Student: A phenylalanine sits on one of this target's helices, an aromatic ring with glutamates close by. The target is the protein archease from Euryarchaeota, possibly just one domain of it, and the binder is a 64-residue minibinder.

The target sequence is: MYEFLDHTADVLYRVRGSTIEELFEKAAEAMISVMVDLDKVEVKNSVEVELKGSDLKELLHNWLSELLFLVETQEMVFSKFAVKVIKDGEKYLLKGKVWGEKINPEKHQFKTEVKAVTYHMMEIESVNGGYETKVLLDI

The starting design is: QPLTDEEIEIYRRATLRYHQAPPEELPYEEFRRVVREKGLTGEAIHRIAREARNIEEFRRLLRQ

Here is the predicted structure of the unmutated complex.
Amino acid sequence: MYEFLDHTADVLYRVRGSTIEELFEKAAEAMISVMVDLDKVEVKNSVEVELKGSDLKELLHNWLSELLFLVETQEMVFSKFAVKVIKDGEKYLLKGKVWGEKINPEKHQFKTEVKAVTYHMMEIESVNGGYETKVLLDI
Amino acid sequence: QPLTDEEIEIYRRATLRYHQAPPEELPYEEFRRVVREKGLTGEAIHRIAREARNIEEFRRLLRQ
């Protein structure tokens, strides 16, 4: 027996930041840029988020996944991001704010749908001058 | 205002994506039934999705 299955393409990107907060902000910016042209997204509205994770990898995954949740459920796209990361005992808290606007198909020419943020290849590493990680998106 | 059937499906897909779960882990009709019975808002569904560690816990919390 054989059958043909749907194939999902992937997008891999590397992001760097001088702080963990900058790393997370740039990771979000990169992910949204896969979906839309950021230059076309005006800062009209904002959304605040609070998240937690048992380590920074989980926190990053949850941060990016939360933004995908908002894009789909609120029909918004974002072009500006602010993150604060707080270590609370053995876990991490994230307080974030994102700015953007409602999706307008004539204005925002959607490029690629992001189906999921994966943990695959995600490793937050200390590098000279800050931090870096890879992110693999399931498209 | 109650969620429409279309909105319920949107939140279902968003939740499955959030937890990287296959569609059979949150069947539409079962999800719709719970949402309708409890009068869940999109905000409530979103909050439960964030609180749950995985799709199995999401289903458990949804019924509380």
């Amino acid at each position: 027996m054989y059958e043909f299955l749907d194939h999902t393409a992937d997008v891999l990107y590397r992001v760097r930041g001088s702080t963990i907060e900058e790393l997370f902000e740039k990771a979000a910016e990169a992910m949204i840029s896969v979906m839309v042209d950021l230059d076309k997204v005006e800062v009209k509205n904002s959304v605040e988020v609070e998240l937690k994770g048992s380590d920074l990898k989980e926190l990053l995954h949850n941060w990016l996944s939360e933004l995908l949740f908002l894009v789909e459920t609120q029909e918004m796209v974002f072009s500006k991001f602010a993150v604060k990361v707080i270590k609370d005992g053995e876990k991490y808290l994230l307080k974030g704010k994102v700015w953007g606007e409602k999706i307008n198909p004539e204005k925002h020419q959607f490029k690629t749908e992001v189906k999921a943020v994966t943990y695959h290849m995600m490793e937050i590493e200390s590098v000279n001058g800050g931090y870096e990680t890879k992110v693999l998106l399931d498209i | 205002q109650p969620l429409t059937d279309e909105e319920i499906e949107i939140y279902r897909r968003a939740t499955l994506r959030y937890h990287q779960a296959p569609p059979e882990e949150l069947p539409y009709e079962e999800f719709r039934r719970v949402v309708r019975e409890k009068g869940l808002t999109g905000e409530a569904i979103h909050r439960i999705a964030r609180e749950a560690r995985n799709i199995e816990e999401f289903r458990r919390l949804l019924r509380q």

How does the binder meet that ring?

Tutor: The ring is the target's F69. Y11, A14 and Y18 from the binder's first helix lie against it, as do H46 and A49 from the third. Around it, binder arginines pair with the target's E66, E72 and E113. All structures and outcomes here are predictions from evaluating computer-built interfaces, not measurements. Each trial makes a replacement in the binder and is compared with the reference, the best design so far.

Student: What does H46→I, in the third helix, do?

Tutor: It underperforms badly in silico. H46 hydrogen-bonds to the target's E66 and rests against E66, F69 and L70. With isoleucine, no reliable binding arrangement emerges. A branched hydrocarbon cannot supply that hydrogen bond, which may be part of the reason.

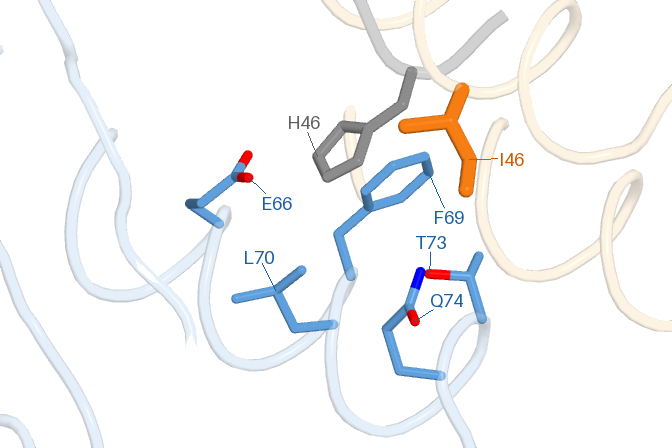
H46→I beside the target's E66, F69 and L70, with the old side chain gray, the new one orange and target residues blue. These views use one predicted model apiece and draw its polar contacts as dashes; a bond that most other predictions lack is treated as absent in the text.

Student: And Q20→G, in the loop after the first helix?

Tutor: The modelled interface improves, and this becomes the reference. Q20 hydrogen-bonds to the target's H61 and the backbone of V117, whereas glycine only grazes A116. Yet the binder gains packing elsewhere: A14 on E72, R17 on E113 and Y18 on E66. Perhaps a smaller, more flexible residue lets the helix settle closer.

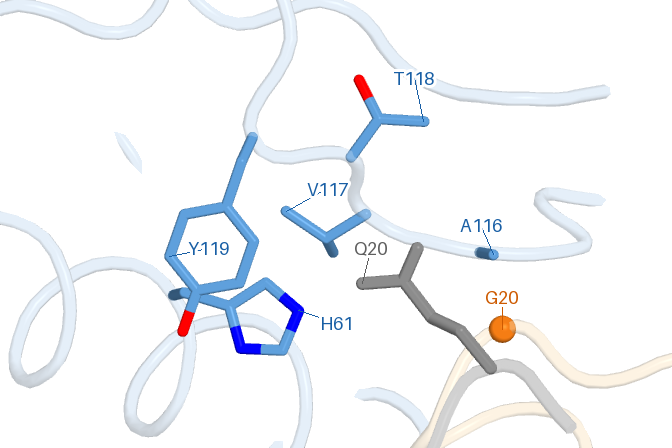
Q20→G near the target's H61, A116 and V117.

Student: With G20 in place, how does A49→I fare in the third helix?

Tutor: It is expected to reduce affinity sharply. The alanine's methyl group touches the target's F69, and the isoleucine variant has no dependable placement. The likely problem is too little room beside the ring.

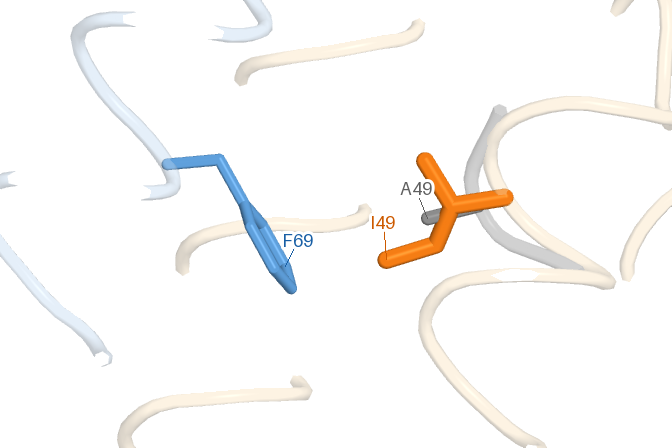
A49→I next to the target's F69.

Student: What about reversing a charge in the first helix, with R17→E?

Tutor: The predicted effect is strongly negative. R17 forms salt bridges with the target's E72 and E113. Glutamate still touches K115, but it puts a negative charge near both acids, so attraction presumably turns into repulsion. The binder's R50 also loses its packing against E66.

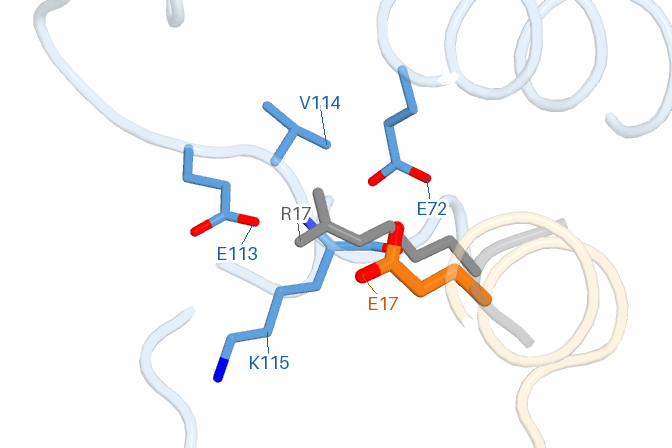
R17→E among the target's E72, E113 and K115.

Student: What happens with A49→S?

Tutor: The modelled interface deteriorates. Serine keeps the contact with the target's F69, but the binder loses R17's packing on E113, H46's packing on E66 and R50's salt bridge to E66. A hydroxyl may suit this spot less well than a plain methyl, and serine is also a poorer helix former.

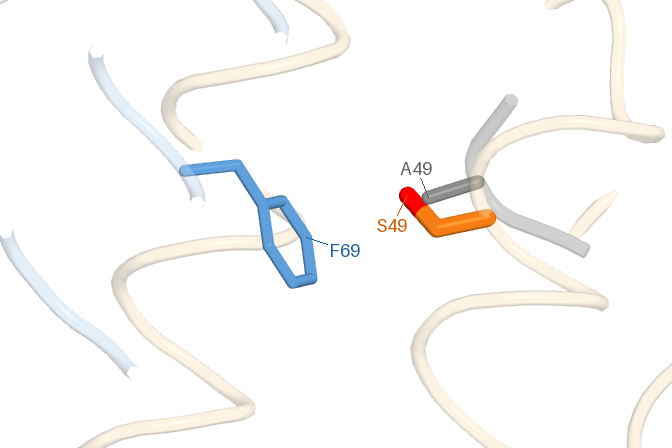
A49→S beside the target's F69.

Student: And R50→K, in the third helix?

Tutor: The predicted effect is neutral, so the reference keeps R50. Arginine lies against the target's L51 and E66 and forms a salt bridge with E66. Lysine stays on L51 but hydrogen-bonds to the backbone of the target's E50 instead, while R17 loses its packing on E113. That salt bridge appears to be dispensable.

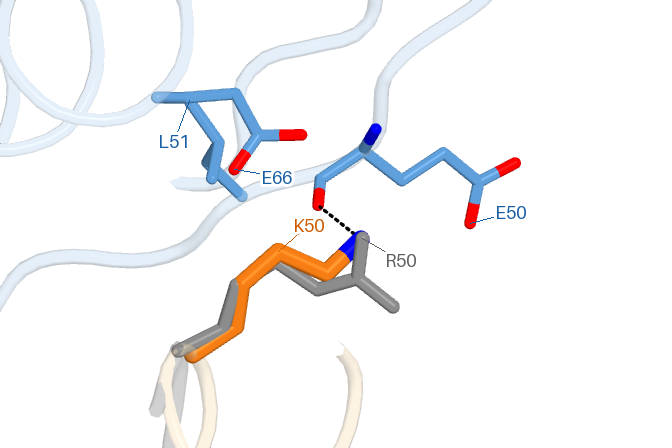
R50→K with the target's E50, L51 and E66.

Student: How does A14→K, in the first helix, turn out?

Tutor: It underperforms in silico by a wide margin. A14 nestles against the target's F69 and E72, and the lysine variant cannot be positioned with confidence. Although E72 offers an opposite charge, the space is probably too tight for a long side chain.

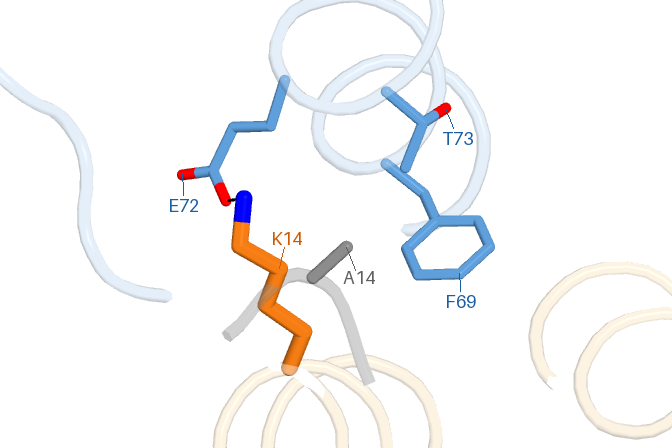
A14→K near the target's F69, E72 and T73.

Student: What of its neighbour, with R13→E?

Tutor: That is expected to reduce affinity. R13 forms a salt bridge with the target's E72, while glutamate finds no lasting partner. A14's packing on E72 and R17's on E113 disappear too. As at position 17, this acidic patch seems to favor a positive charge.

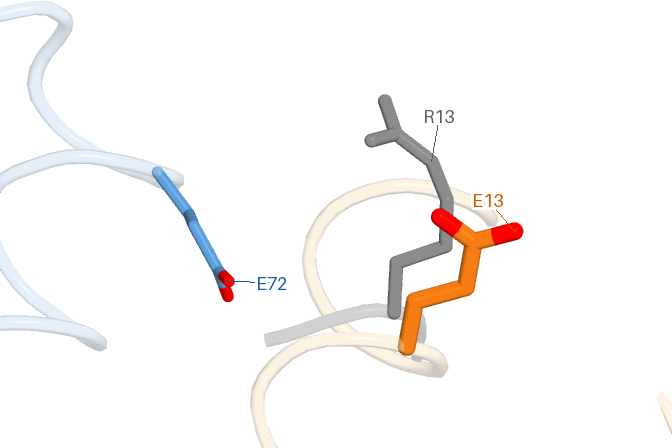
R13→E and the target's E72.

Student: What does R53→F, in a binder loop, do?

Tutor: The predicted effect is negative. Neither side chain makes persistent contact with the target, although R17 loses its packing on E113. The contacts do not really explain this result.

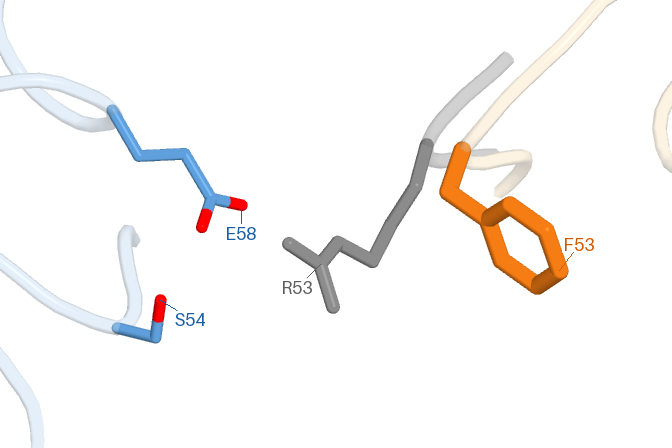
R53→F with the target's S54 and E58.

Student: And Y18→E, back in the first helix?

Tutor: The modelled interface deteriorates severely. Tyrosine spreads across the target's S65, E66 and F69, whereas glutamate only brushes S65 and F69. The binder's R50 also stops packing on E66. Losing the broad aromatic surface probably matters, and an acid is unlikely to be welcome so near E66.

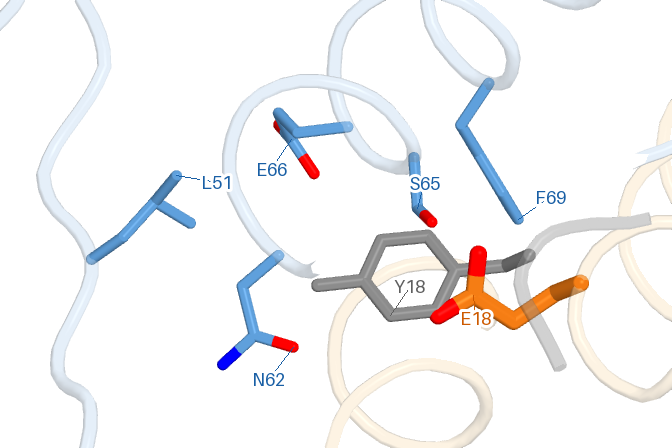
Y18→E facing the target's S65, E66 and F69.

Student: How does A14→R compare with the reference?

Tutor: It heavily underperforms in silico. Alanine's close fit against the target's F69 and E72 gives way to an uncertain complex. Arginine pairs with E72 from positions 13 and 17, but here it seems too bulky, just as lysine does.

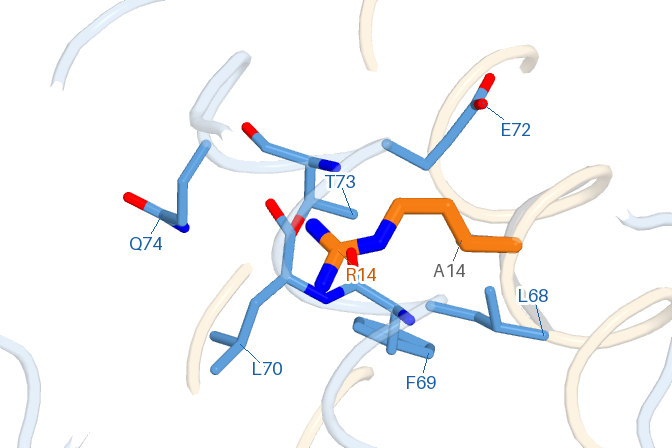
A14→R, laid onto the earlier design's pose, with the target's F69, E72 and T73.

Student: What about A14→V?

Tutor: Again the predicted effect is strongly negative, with no trustworthy binding geometry. Valine is uncharged and only modestly larger than alanine, so charge cannot account for all three results. The simplest inference is that the gap by the target's F69 and E72 holds little more than a methyl group.

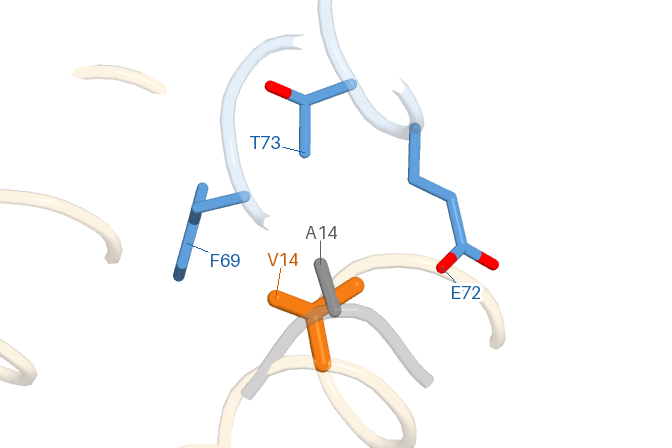
A14→V beside the target's F69 and E72.

Student: What does H46→F give?

Tutor: It is expected to reduce affinity greatly. Phenylalanine keeps a flat ring but cannot reproduce histidine's hydrogen bond to the target's E66, and no convincing complex emerges. Taken with isoleucine, this suggests that the position needs histidine's polarity or compact shape, and that hydrophobic surface alone is not enough.

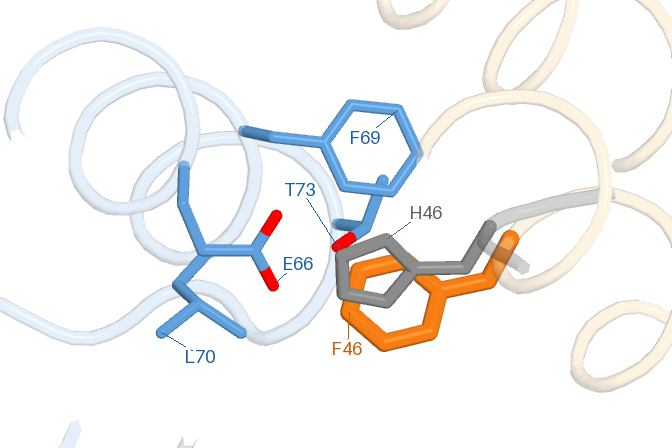
H46→F near the target's E66, F69 and L70.

Student: And R50→Q?

Tutor: It outperforms the reference in silico by a large margin and takes its place. Glutamine keeps the packing on the target's L51 and swaps the salt bridge with E66 for a hydrogen bond. Elsewhere, the binder's Y18 gains a backbone hydrogen bond with S65 and its E51 gains a salt bridge to the target's K52, although R17 stops packing on K115. A shorter, neutral side chain may let both helices seat better than arginine or lysine allows.

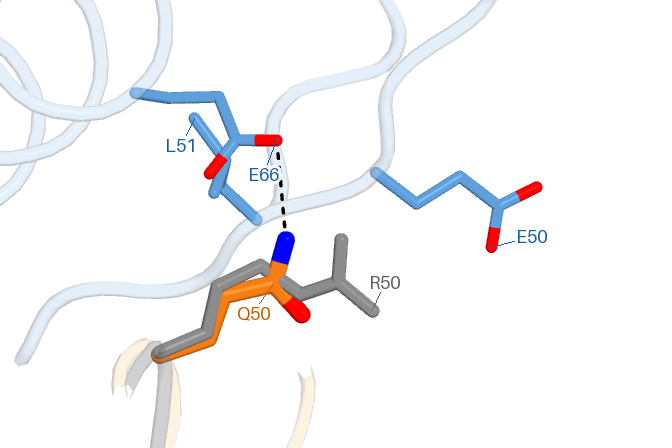
R50→Q with the target's L51 and E66.

Student: With G20 and Q50 carried forward, what does E51→D do in the third helix?

Tutor: The modelled interface is about as good as before, so E51 stays. The shorter aspartate hardly reaches the target's K52, losing the salt bridge, and Y18's backbone hydrogen bond with S65 goes too. Neither contact, then, seems to explain much of the gain from Q50.

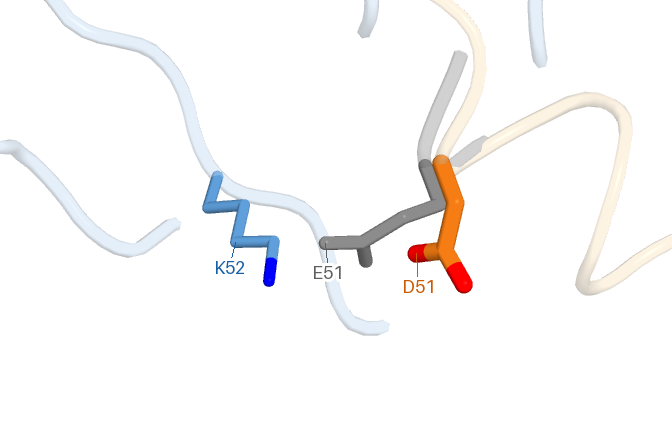
E51→D and the target's K52.

Student: How about A49→P?

Tutor: The predicted effect is severely negative. In this reference, A49 only skims the target's F69, yet proline leaves the binder without a credible placement. Proline lacks the backbone NH that a helix relies on, so it may distort the stretch carrying H46 and Q50.

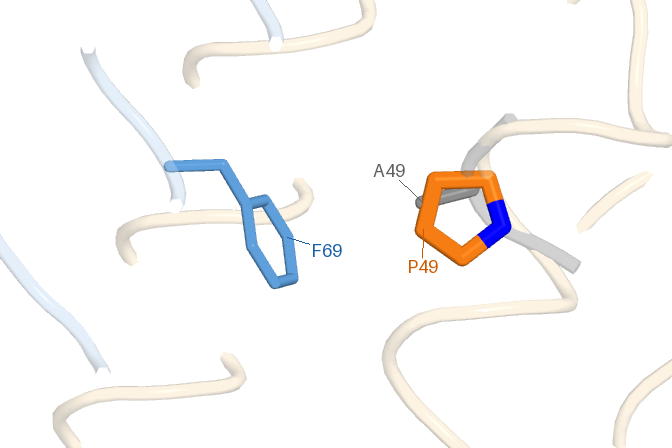
A49→P near the target's F69.

Student: And Y11→F, in the first helix?

Tutor: Predicted affinity is essentially unchanged, and the reference keeps Y11. Both rings lie against the target's F69 and T73. The ring appears to do the work, with the hydroxyl adding little.

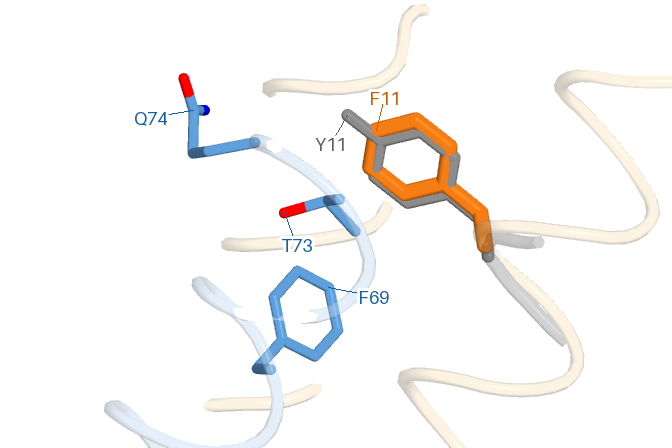
Y11→F against the target's F69 and T73.

Student: What happens with I10→K, in the same helix?

Tutor: It is expected to enhance affinity and becomes the reference. Isoleucine packs against the target's E72 and T73, while lysine reaches over to E75, lying against it and forming a salt bridge. At this edge of the site, pairing with an acidic loop residue seems to be worth more than the packing given up.

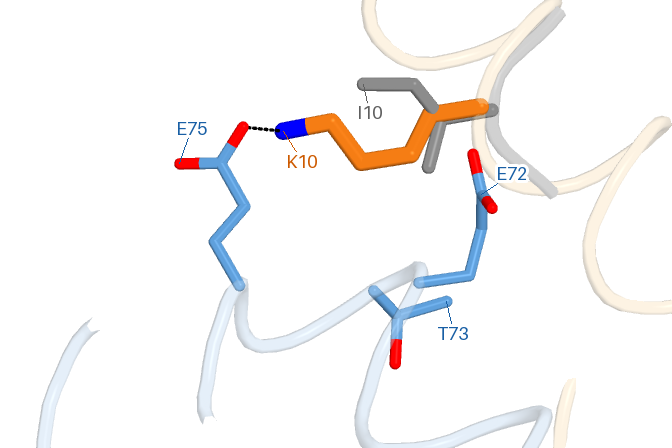
I10→K with the target's E72, T73 and E75.

Student: With K10 included, how does Q50→E fare?

Tutor: It underperforms in silico, so Q50 stays. Glutamate still packs on the target's L51 and also touches E66, and the binder's A49 gains packing on F69. But the hydrogen bond to E66 gives way to two negative charges close together. Since the side chains are nearly the same shape, charge is the likely cause.

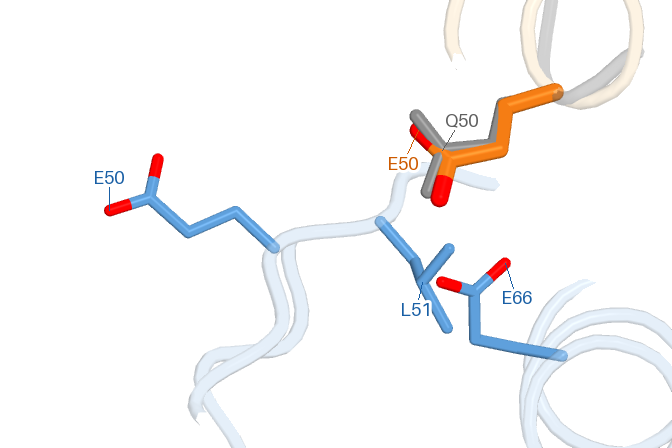
Q50→E beside the target's L51 and E66.

Student: Which design comes out best overall?

Tutor: The one carrying I10→K, Q20→G and R50→Q. It far outperforms the starting design in silico, and its interface is predicted with confidence.

Its sequence is: QPLTDEEIEKYRRATLRYHGAPPEELPYEEFRRVVREKGLTGEAIHRIAQEARNIEEFRRLLRQ

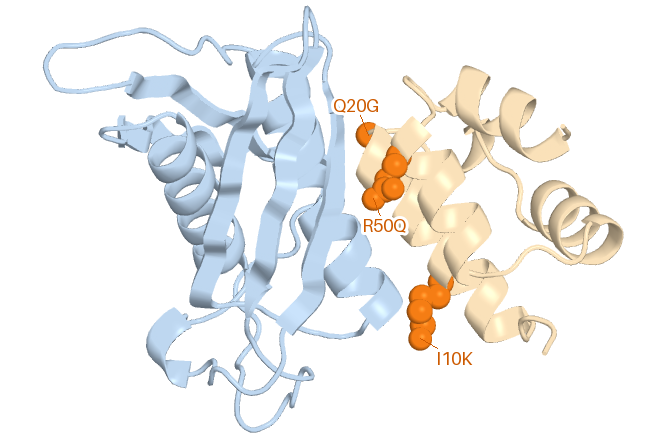
The whole final complex, with the target pale blue, the binder pale orange and the side chains that differ from the start as orange spheres.

Student: So what does this target want from a binder?

Tutor: The predictions favor a close fit around the target's F69. On the binder, that means an aromatic ring at position 11, either tyrosine or phenylalanine, along with tyrosine at 18 and alanine at 14. Histidine at 46 both touches F69 and hydrogen-bonds to E66, and alanine is preferred at nearby 49.

Along the target's acidic edge, they favor positive side chains: R13 and R17 for E72, and K10 for E75. Beside E66, they prefer neutral glutamine at binder position 50 to either charge. In the loop, glycine at 20 does better than glutamine despite making fewer direct contacts.

They disfavor larger residues at 14, isoleucine, serine or proline at 49, purely hydrophobic side chains at 46, phenylalanine at 53, and glutamate at 13, 17, 18 or 50, where it faces the target's own acids.